# Mutating a minibinder against a DUF2190 family protein

The target was a DUF2190 family protein from Dethiosulfovibrio.

Target sequence: MRTYVEIGGRMDYTPTEDVSVDDVVVLGGRIGVATTDIPAGKMGVLAVVGVFRLPAVTGTAFAPGEALYWDASAGSLTRDGTGNKPLAGYAWTPKVASANFGEVKID

Starting minibinder: GKTLTMDIKATKKSDGTRFKVLITYEDGSELYAQMTEKNAEAVKKEKGISPKIFSVIKKFVKENKGKSARKRVRLTVN

A model of the two together, with the target as the first chain:
């Protein structure tokens, strides 16, 4: 019996509706990022490990190592994990409160 | 006048088309907005998007209703 399967940096994904490159896709309690445009019904690839620059709330700073969650309705990273938001990962670099983007290490 | 670059992306979704707009100003600062056709006016207010910039967004939204598309626009503003 073999327990190792793969490195796990990317996964195949077939969406039910169009996904555009760099879109965040919620995968239960976590996220992936589309590496290409993926038409509905076609198999594409999500990146599920790595450092990504994603939209983020304004008015809140991030410090490196803080847990970041994905607010799907706002389309942004937040430190506020209430409402069963999936964990995006951990802040990779500092984000000043006014910035529209943050860097998150996914996985 | 000053120039800015707008990157506008439409993604067809089952409940309507989602639009993502990135505006990059000459000083390197950015404005990001996510909107639908229904809430675009509210997002304009929330993000402080100027009428000239918003008219470009509205034109793209009208031209690409119901489909996935992207466009880069360069504008000169006073």
């Amino acid at each position: 019996m073999r327990t190792y399967v793969e490195i796990g940096g990317r996964m195949d994904y077939t969406p039910t509706e169009d996904v555009s490159v760099d879109d965040v896709v919620v995968l239960g309690g976590r996220i992936g990022v589309a590496t290409t445009d993926i038409p509905a019904g076609k198999m594409g690839v999500l990146a599920v490990v790595g450092v990504f620059r994603l939209p983020a709330v304004t008015g809140t700073a991030f410090a490196p190592g803080e847990a970041l969650y994905w607010d799907a309705s706002a389309g942004s990273l937040t430190r506020d994990g209430t409402g069963n938001k999936p964990l995006a990962g951990y802040a990779w670099t500092p984000k000043v409160a006014s910035a529209n983007f943050g860097e998150v290490k996914i996985d | 006048g000053k120039t800015l670059t707008m990157d506008i992306k439409a993604t067809k979704k089952s409940d309507g088309t989602r639009f993502k707009v990135l505006i990059t100003y000459e000083d390197g600062s950015e404005l990001y907005a996510q909107m639908t056709e229904k809430n675009a006016e509210a997002v304009k207010k929330e993000k402080g998007i100027s009428p000239k910039i918003f008219s470009v967004i509205k034109k793209f939204v009208k031209e690409n209703k119901g489909k996935s598309a992207r466009k880069r626009v360069r504008l000169t503003v006073n």

Nothing here was measured in an experiment; the structures and binding effects were all computational predictions.

## Tyr32→Met and Gln34→Tyr

We began with Tyr32→Met and Gln34→Tyr on the binder's third strand, a variant predicted to bind far more weakly than the starting design, our baseline. Tyr32 had rested against the target's Pro55 and Phe101, while Gln34 had only grazed target residues Ala72 to Gly75. Proline and phenylalanine make good partners for an aromatic ring, so losing that ring may have hurt, but the variant could not be placed reliably on the target.

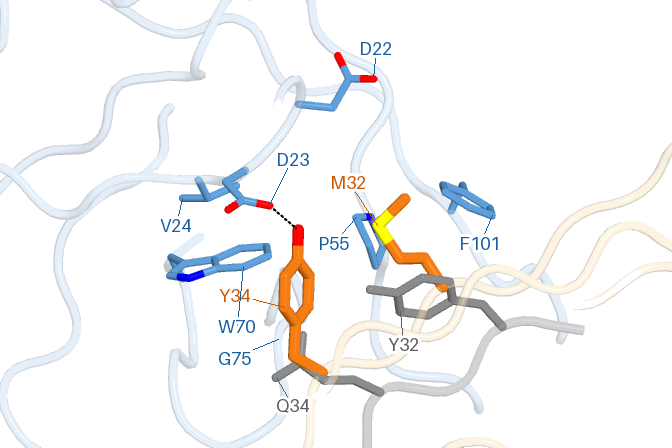
Tyr32→Met and Gln34→Tyr, with old side chains in gray, new ones in orange, and target residues including Pro55, Gly75 and Phe101 in blue. These views use one predicted model apiece and draw its polar contacts as dashes; the discussion ignores those that don't recur across predictions.

## Lys12→Phe, Glu30→Asp and Lys47→Glu

Together, Lys12→Phe, Glu30→Asp and Lys47→Glu were predicted to be severely damaging. Lys12, on the first strand, and Lys47, on the helix, had hardly met the target. Glu30, on the third strand, had formed a salt bridge with target Arg53, hydrogen-bonded through its backbone to Asn100 and leaned on Phe101. The shorter aspartate may have fitted less well, though no dependable model of the complex emerged.

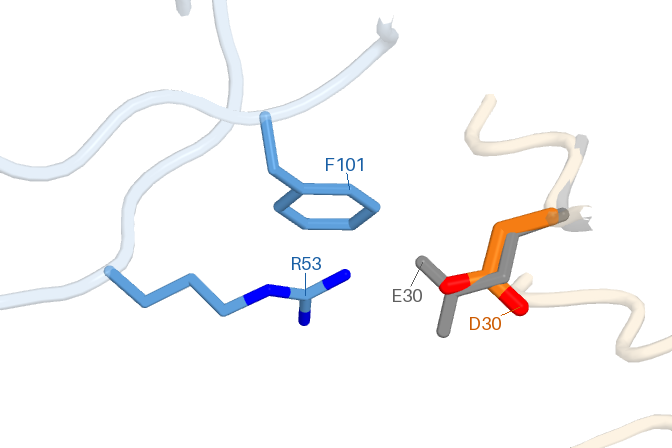
Glu30→Asp near target Arg53 and Phe101, overlaid on the baseline's pose.

## Glu30→Asp and Tyr32→Arg

Pairing Glu30→Asp with Tyr32→Arg was predicted to be strongly deleterious. Both original residues had touched the target's Phe101. The new arrangement was uncertain, but shortening one side chain and trading the other's ring for a charge plausibly spoiled that packing.

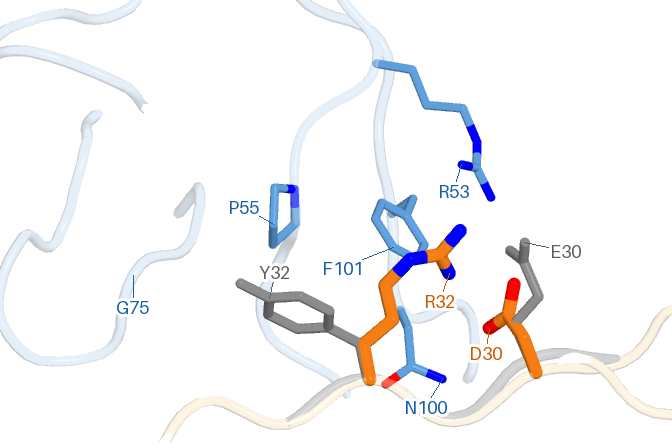
Glu30→Asp and Tyr32→Arg on the baseline's pose, beside target Arg53, Pro55 and Phe101.

## Lys13→Tyr, Glu30→Tyr and Gln34→Thr

With Lys13→Tyr, Glu30→Tyr and Gln34→Thr, the binder was predicted to bind much more weakly. Lys13, on the first strand, had lain against target Glu17 and hydrogen-bonded to the backbone of Asp18. Tyrosine at position 30 offered no negative charge to target Arg53, which was one possible cause, although the new contacts remained unresolved.

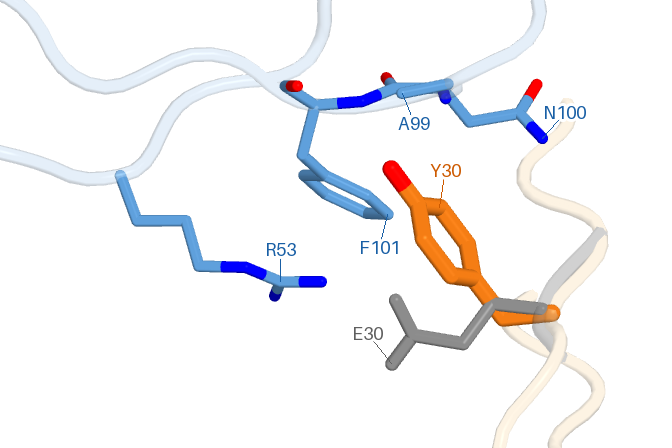
Glu30→Tyr superimposed on the baseline's pose, with target Arg53, Asn100 and Phe101.

## Lys9→His, Ser14→Glu and Arg18→Asn

The combination of Lys9→His, Ser14→Glu and Arg18→Asn was predicted to be deleterious. On the first strand, Lys9 had paired with target Asp23; in the following loop, Ser14 had hydrogen-bonded to target Glu17; on the second strand, Arg18 had lacked a lasting partner. Placing a glutamate beside Glu17 could have caused repulsion, but there was no trustworthy complex to confirm it.

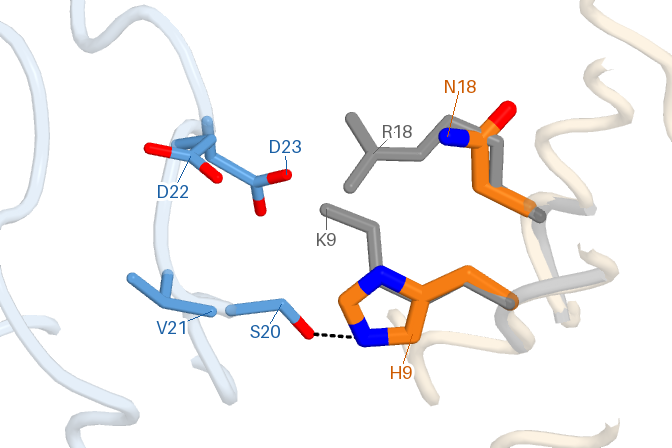
Lys9→His and Arg18→Asn beside target residues Ser20 to Asp23.

## Glu30→Asp and Arg70→Gln

Next came Glu30→Asp with Arg70→Gln, a variant predicted to bind more weakly. Asp30 still formed the salt bridge with target Arg53 and hydrogen-bonded to Asn100, but no longer lay against Phe101. On the fourth strand, neutral Gln70 gave up arginine's salt bridge with target Asp37, and the bridge from binder Lys9 to target Asp23 vanished too. Any of these losses could have mattered.

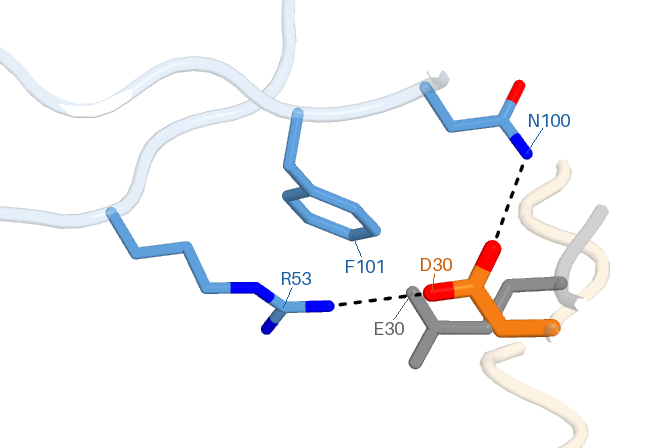
Glu30→Asp with target Arg53, Asn100 and Phe101.

## Ala10→Pro and Ser68→Glu

Ala10→Pro and Ser68→Glu were predicted to be highly damaging as a pair. Ala10 had just brushed target Ser20, and Ser68, in a loop, had hydrogen-bonded to target Asp18. With the binder's position unsettled, I could only infer the reasons: proline, lacking a backbone amide hydrogen, may have disrupted the first strand, and glutamate may have repelled Asp18.

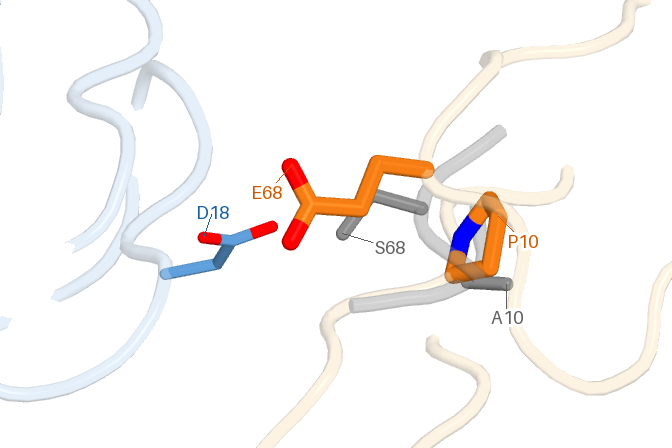
Ala10→Pro and Ser68→Glu with target Asp18, laid onto the baseline's pose.

## Lys12→Ile, Tyr32→Trp and Gln34→Lys

A variant carrying Lys12→Ile, Tyr32→Trp and Gln34→Lys was predicted to bind far more weakly. Of the original residues, only Tyr32 had made substantial contact, with target Pro55 and Phe101. Tryptophan kept the aromatic character but may have been too bulky; no clear binding geometry emerged to test that idea.

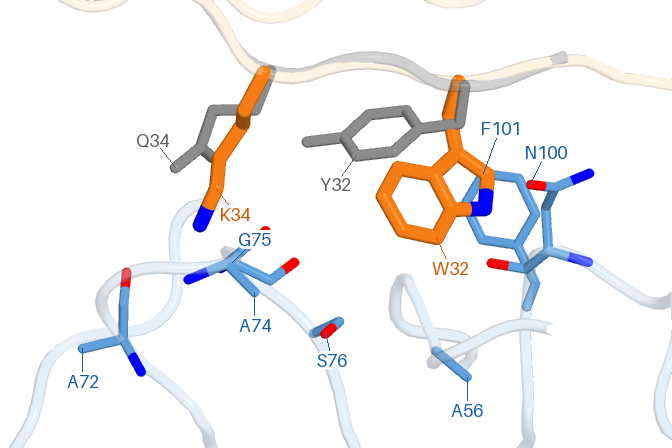
Tyr32→Trp and Gln34→Lys on the baseline's pose, near target Ala74, Gly75 and Phe101.

## Gln34→Phe and Arg70→His

Introducing Gln34→Phe and Arg70→His was predicted to be damaging. Histidine, shorter than arginine and mostly uncharged, was probably a poor partner for target Asp37. Phenylalanine might also have crowded the target around Ala72 to Gly75, though the model was too uncertain to say.

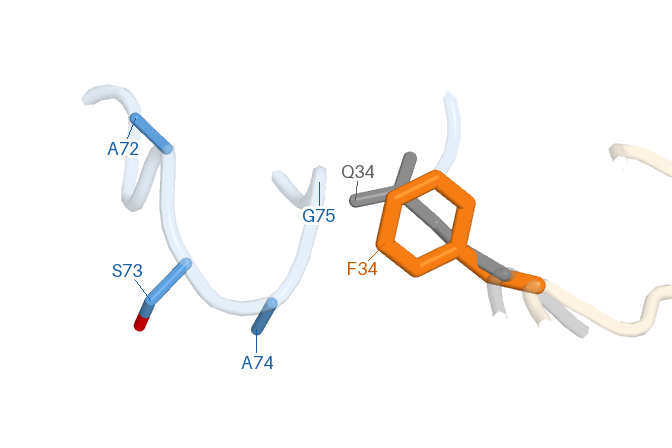
Gln34→Phe beside target residues Ala72 to Gly75.

## Arg18→Gln, Glu30→Phe and Tyr32→Thr

The mutations Arg18→Gln, Glu30→Phe and Tyr32→Thr were jointly predicted to be severely deleterious. They removed both the acid facing target Arg53 and the ring lying on Pro55 and Phe101. A new ring at position 30 apparently did not compensate, and the binder found no well-defined position.

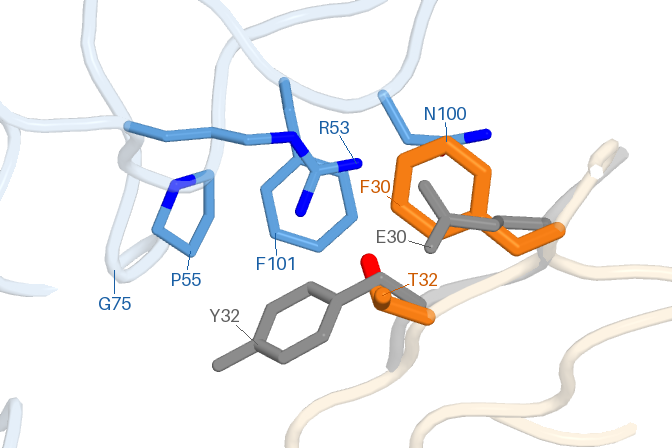
Glu30→Phe and Tyr32→Thr overlaid on the baseline's pose, with target Arg53, Pro55 and Phe101.

## Lys13→Gln and Leu31→Phe

Given Lys13→Gln and Leu31→Phe, the design was predicted to bind more weakly. Gln13 still rested on target Glu17 but lost the hydrogen bond to the backbone of Asp18. Phe31, on the third strand, only skimmed target Asn100, as leucine had. Binder Gln34 gained a hydrogen bond to the backbone of target Ala72 and contact with Ala74, yet losing lysine's bond and its charge beside acidic residues may have outweighed that.

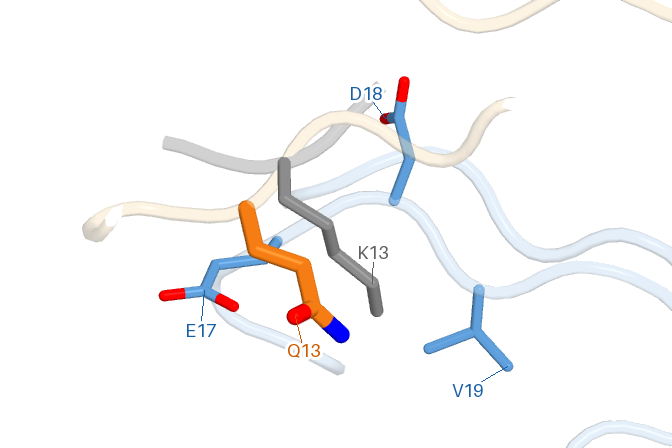
Lys13→Gln with target Glu17, Asp18 and Val19.

## Lys9→Ala and Lys12→Arg

Next came Lys9→Ala with Lys12→Arg, a variant predicted to bind more tightly, which replaced the starting design as the baseline. Lys9 had touched target Ser20, hydrogen-bonded to the backbone of Val21 and formed a salt bridge with Asp23. Alanine kept none of this, and Arg12, like the lysine before it, merely grazed target Asp18. The contacts therefore did not explain the gain, and neither mutation was tested alone.

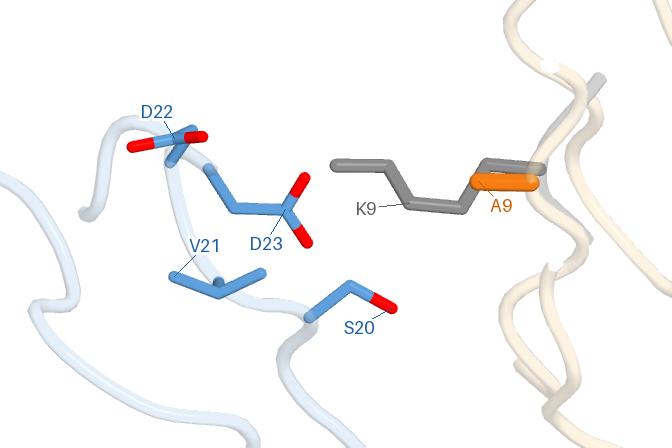
Lys9→Ala beside target residues Ser20 to Asp23.

## Arg12→Gln and Lys47→Phe

On that baseline, Arg12→Gln and Lys47→Phe were predicted to be very damaging. The old residues had made only glancing contact, with target Asp18 and Asn100 respectively, and the variant could not be positioned with confidence. Such slight contacts explained little, although removing positive charge may have reduced attraction to this acidic site.

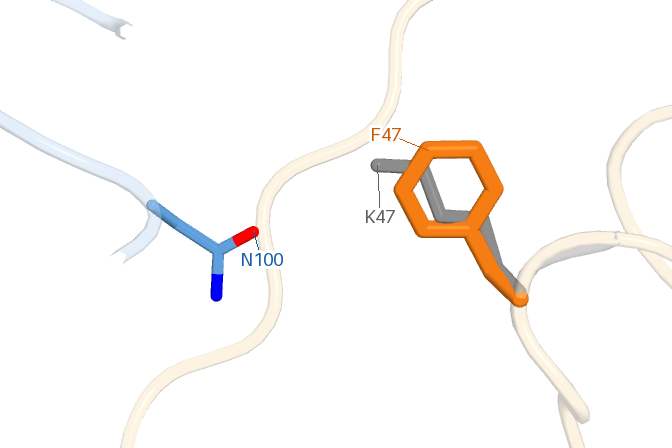
Lys47→Phe near target Asn100, laid onto the baseline's pose.

## Lys20→Asn, Tyr32→Ser and Ser68→Tyr

Combining Lys20→Asn, Tyr32→Ser and Ser68→Tyr was predicted to be strongly deleterious. Lys20, on the second strand, had formed a salt bridge with target Asp23, which neutral asparagine could not reproduce. Serine was probably too small to cover target Pro55 and Phe101, and tyrosine perhaps too large beside Asp18. No reliable structure separated these possibilities.

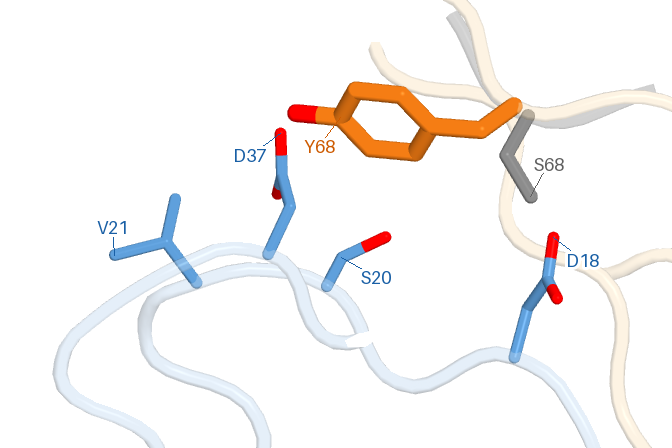
Ser68→Tyr on the baseline's pose, with target Asp18, Ser20, Val21 and Asp37.

## Lys20→Glu, Glu30→Arg and Tyr32→Trp

The variant with Lys20→Glu, Glu30→Arg and Tyr32→Trp was predicted to bind much more weakly. Its placement was doubtful, but in the old geometry both charge reversals would have turned salt bridges into repulsions, Glu20 facing target Asp23 and Arg30 facing target Arg53. The larger ring at position 32 may have added strain.

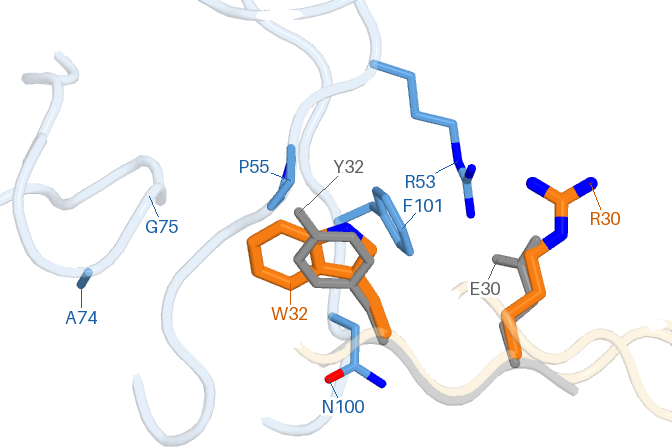
Glu30→Arg and Tyr32→Trp superimposed on the baseline's pose, near target Arg53, Pro55 and Phe101.

## Arg12→Lys, Lys20→Arg and Leu22→Lys

Together, Arg12→Lys, Lys20→Arg and Leu22→Lys were predicted to be advantageous, and all were carried forward. The restored Lys12 lightly brushed target Glu17 and Asp18, and Arg20 preserved the salt bridge with target Asp23. On the second strand, Lys22 lay against target Phe101 as leucine had, presumably through the hydrocarbon part of its side chain.

Elsewhere, the backbone of binder Tyr32 gained a hydrogen bond to target Asn100, and Gln34 bonded to the backbones of target Ala72 and Ser73. That suggested a better-seated third strand, though no single mutation could take the credit.

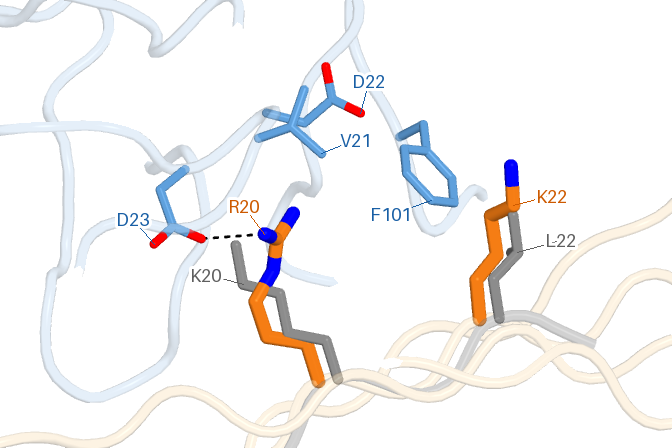
Lys20→Arg and Leu22→Lys with target Val21, Asp22, Asp23 and Phe101.

## The resulting design

That last variant was the best overall, predicted to bind far more tightly than the starting design. Its net mutations were Lys9→Ala, Lys20→Arg and Leu22→Lys.

Final sequence: GKTLTMDIAATKKSDGTRFRVKITYEDGSELYAQMTEKNAEAVKKEKGISPKIFSVIKKFVKENKGKSARKRVRLTVN

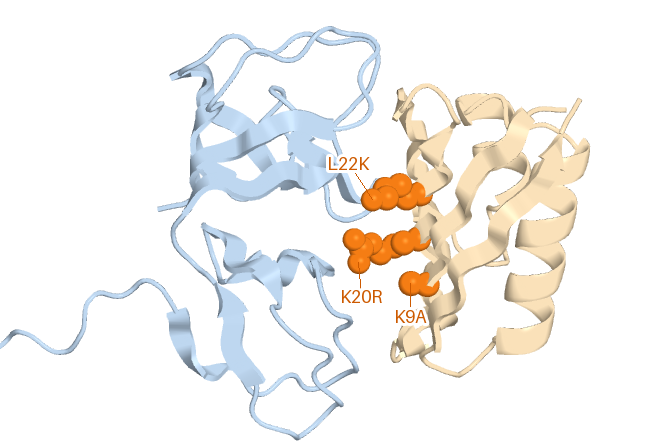
The whole final complex, with the target in pale blue, the binder in pale orange and the side chains that differ from the start as orange spheres.

## What the predictions favored

So what did this target want? Along its acidic surface, the predictions favored positive side chains: in the final model, binder Lys13 paired with target Glu17, Arg18 and Arg20 with target Asp23, and Arg70 with target Asp37. Small hydroxyl-bearing residues added hydrogen bonds, from binder Thr11, Ser14 and Ser68 to target Ser20, Glu17 and Asp18 respectively.

Around target Phe101, they favored a glutamate at binder position 30, reaching target Arg53, and a tyrosine at 32, also covering target Pro55. Position 22 supplied an aliphatic stretch, from leucine or lysine, and Gln34 offered hydrogen bonds to the target's backbone. Position 9 could be small, despite its original contacts.

The predictions argued against replacing Glu30 or Tyr32, even conservatively, removing the positive charge at 13, 20 or 70, placing acids opposite the target's acids, and putting proline in the first strand. Because every variant combined mutations, each of these preferences remained an inference.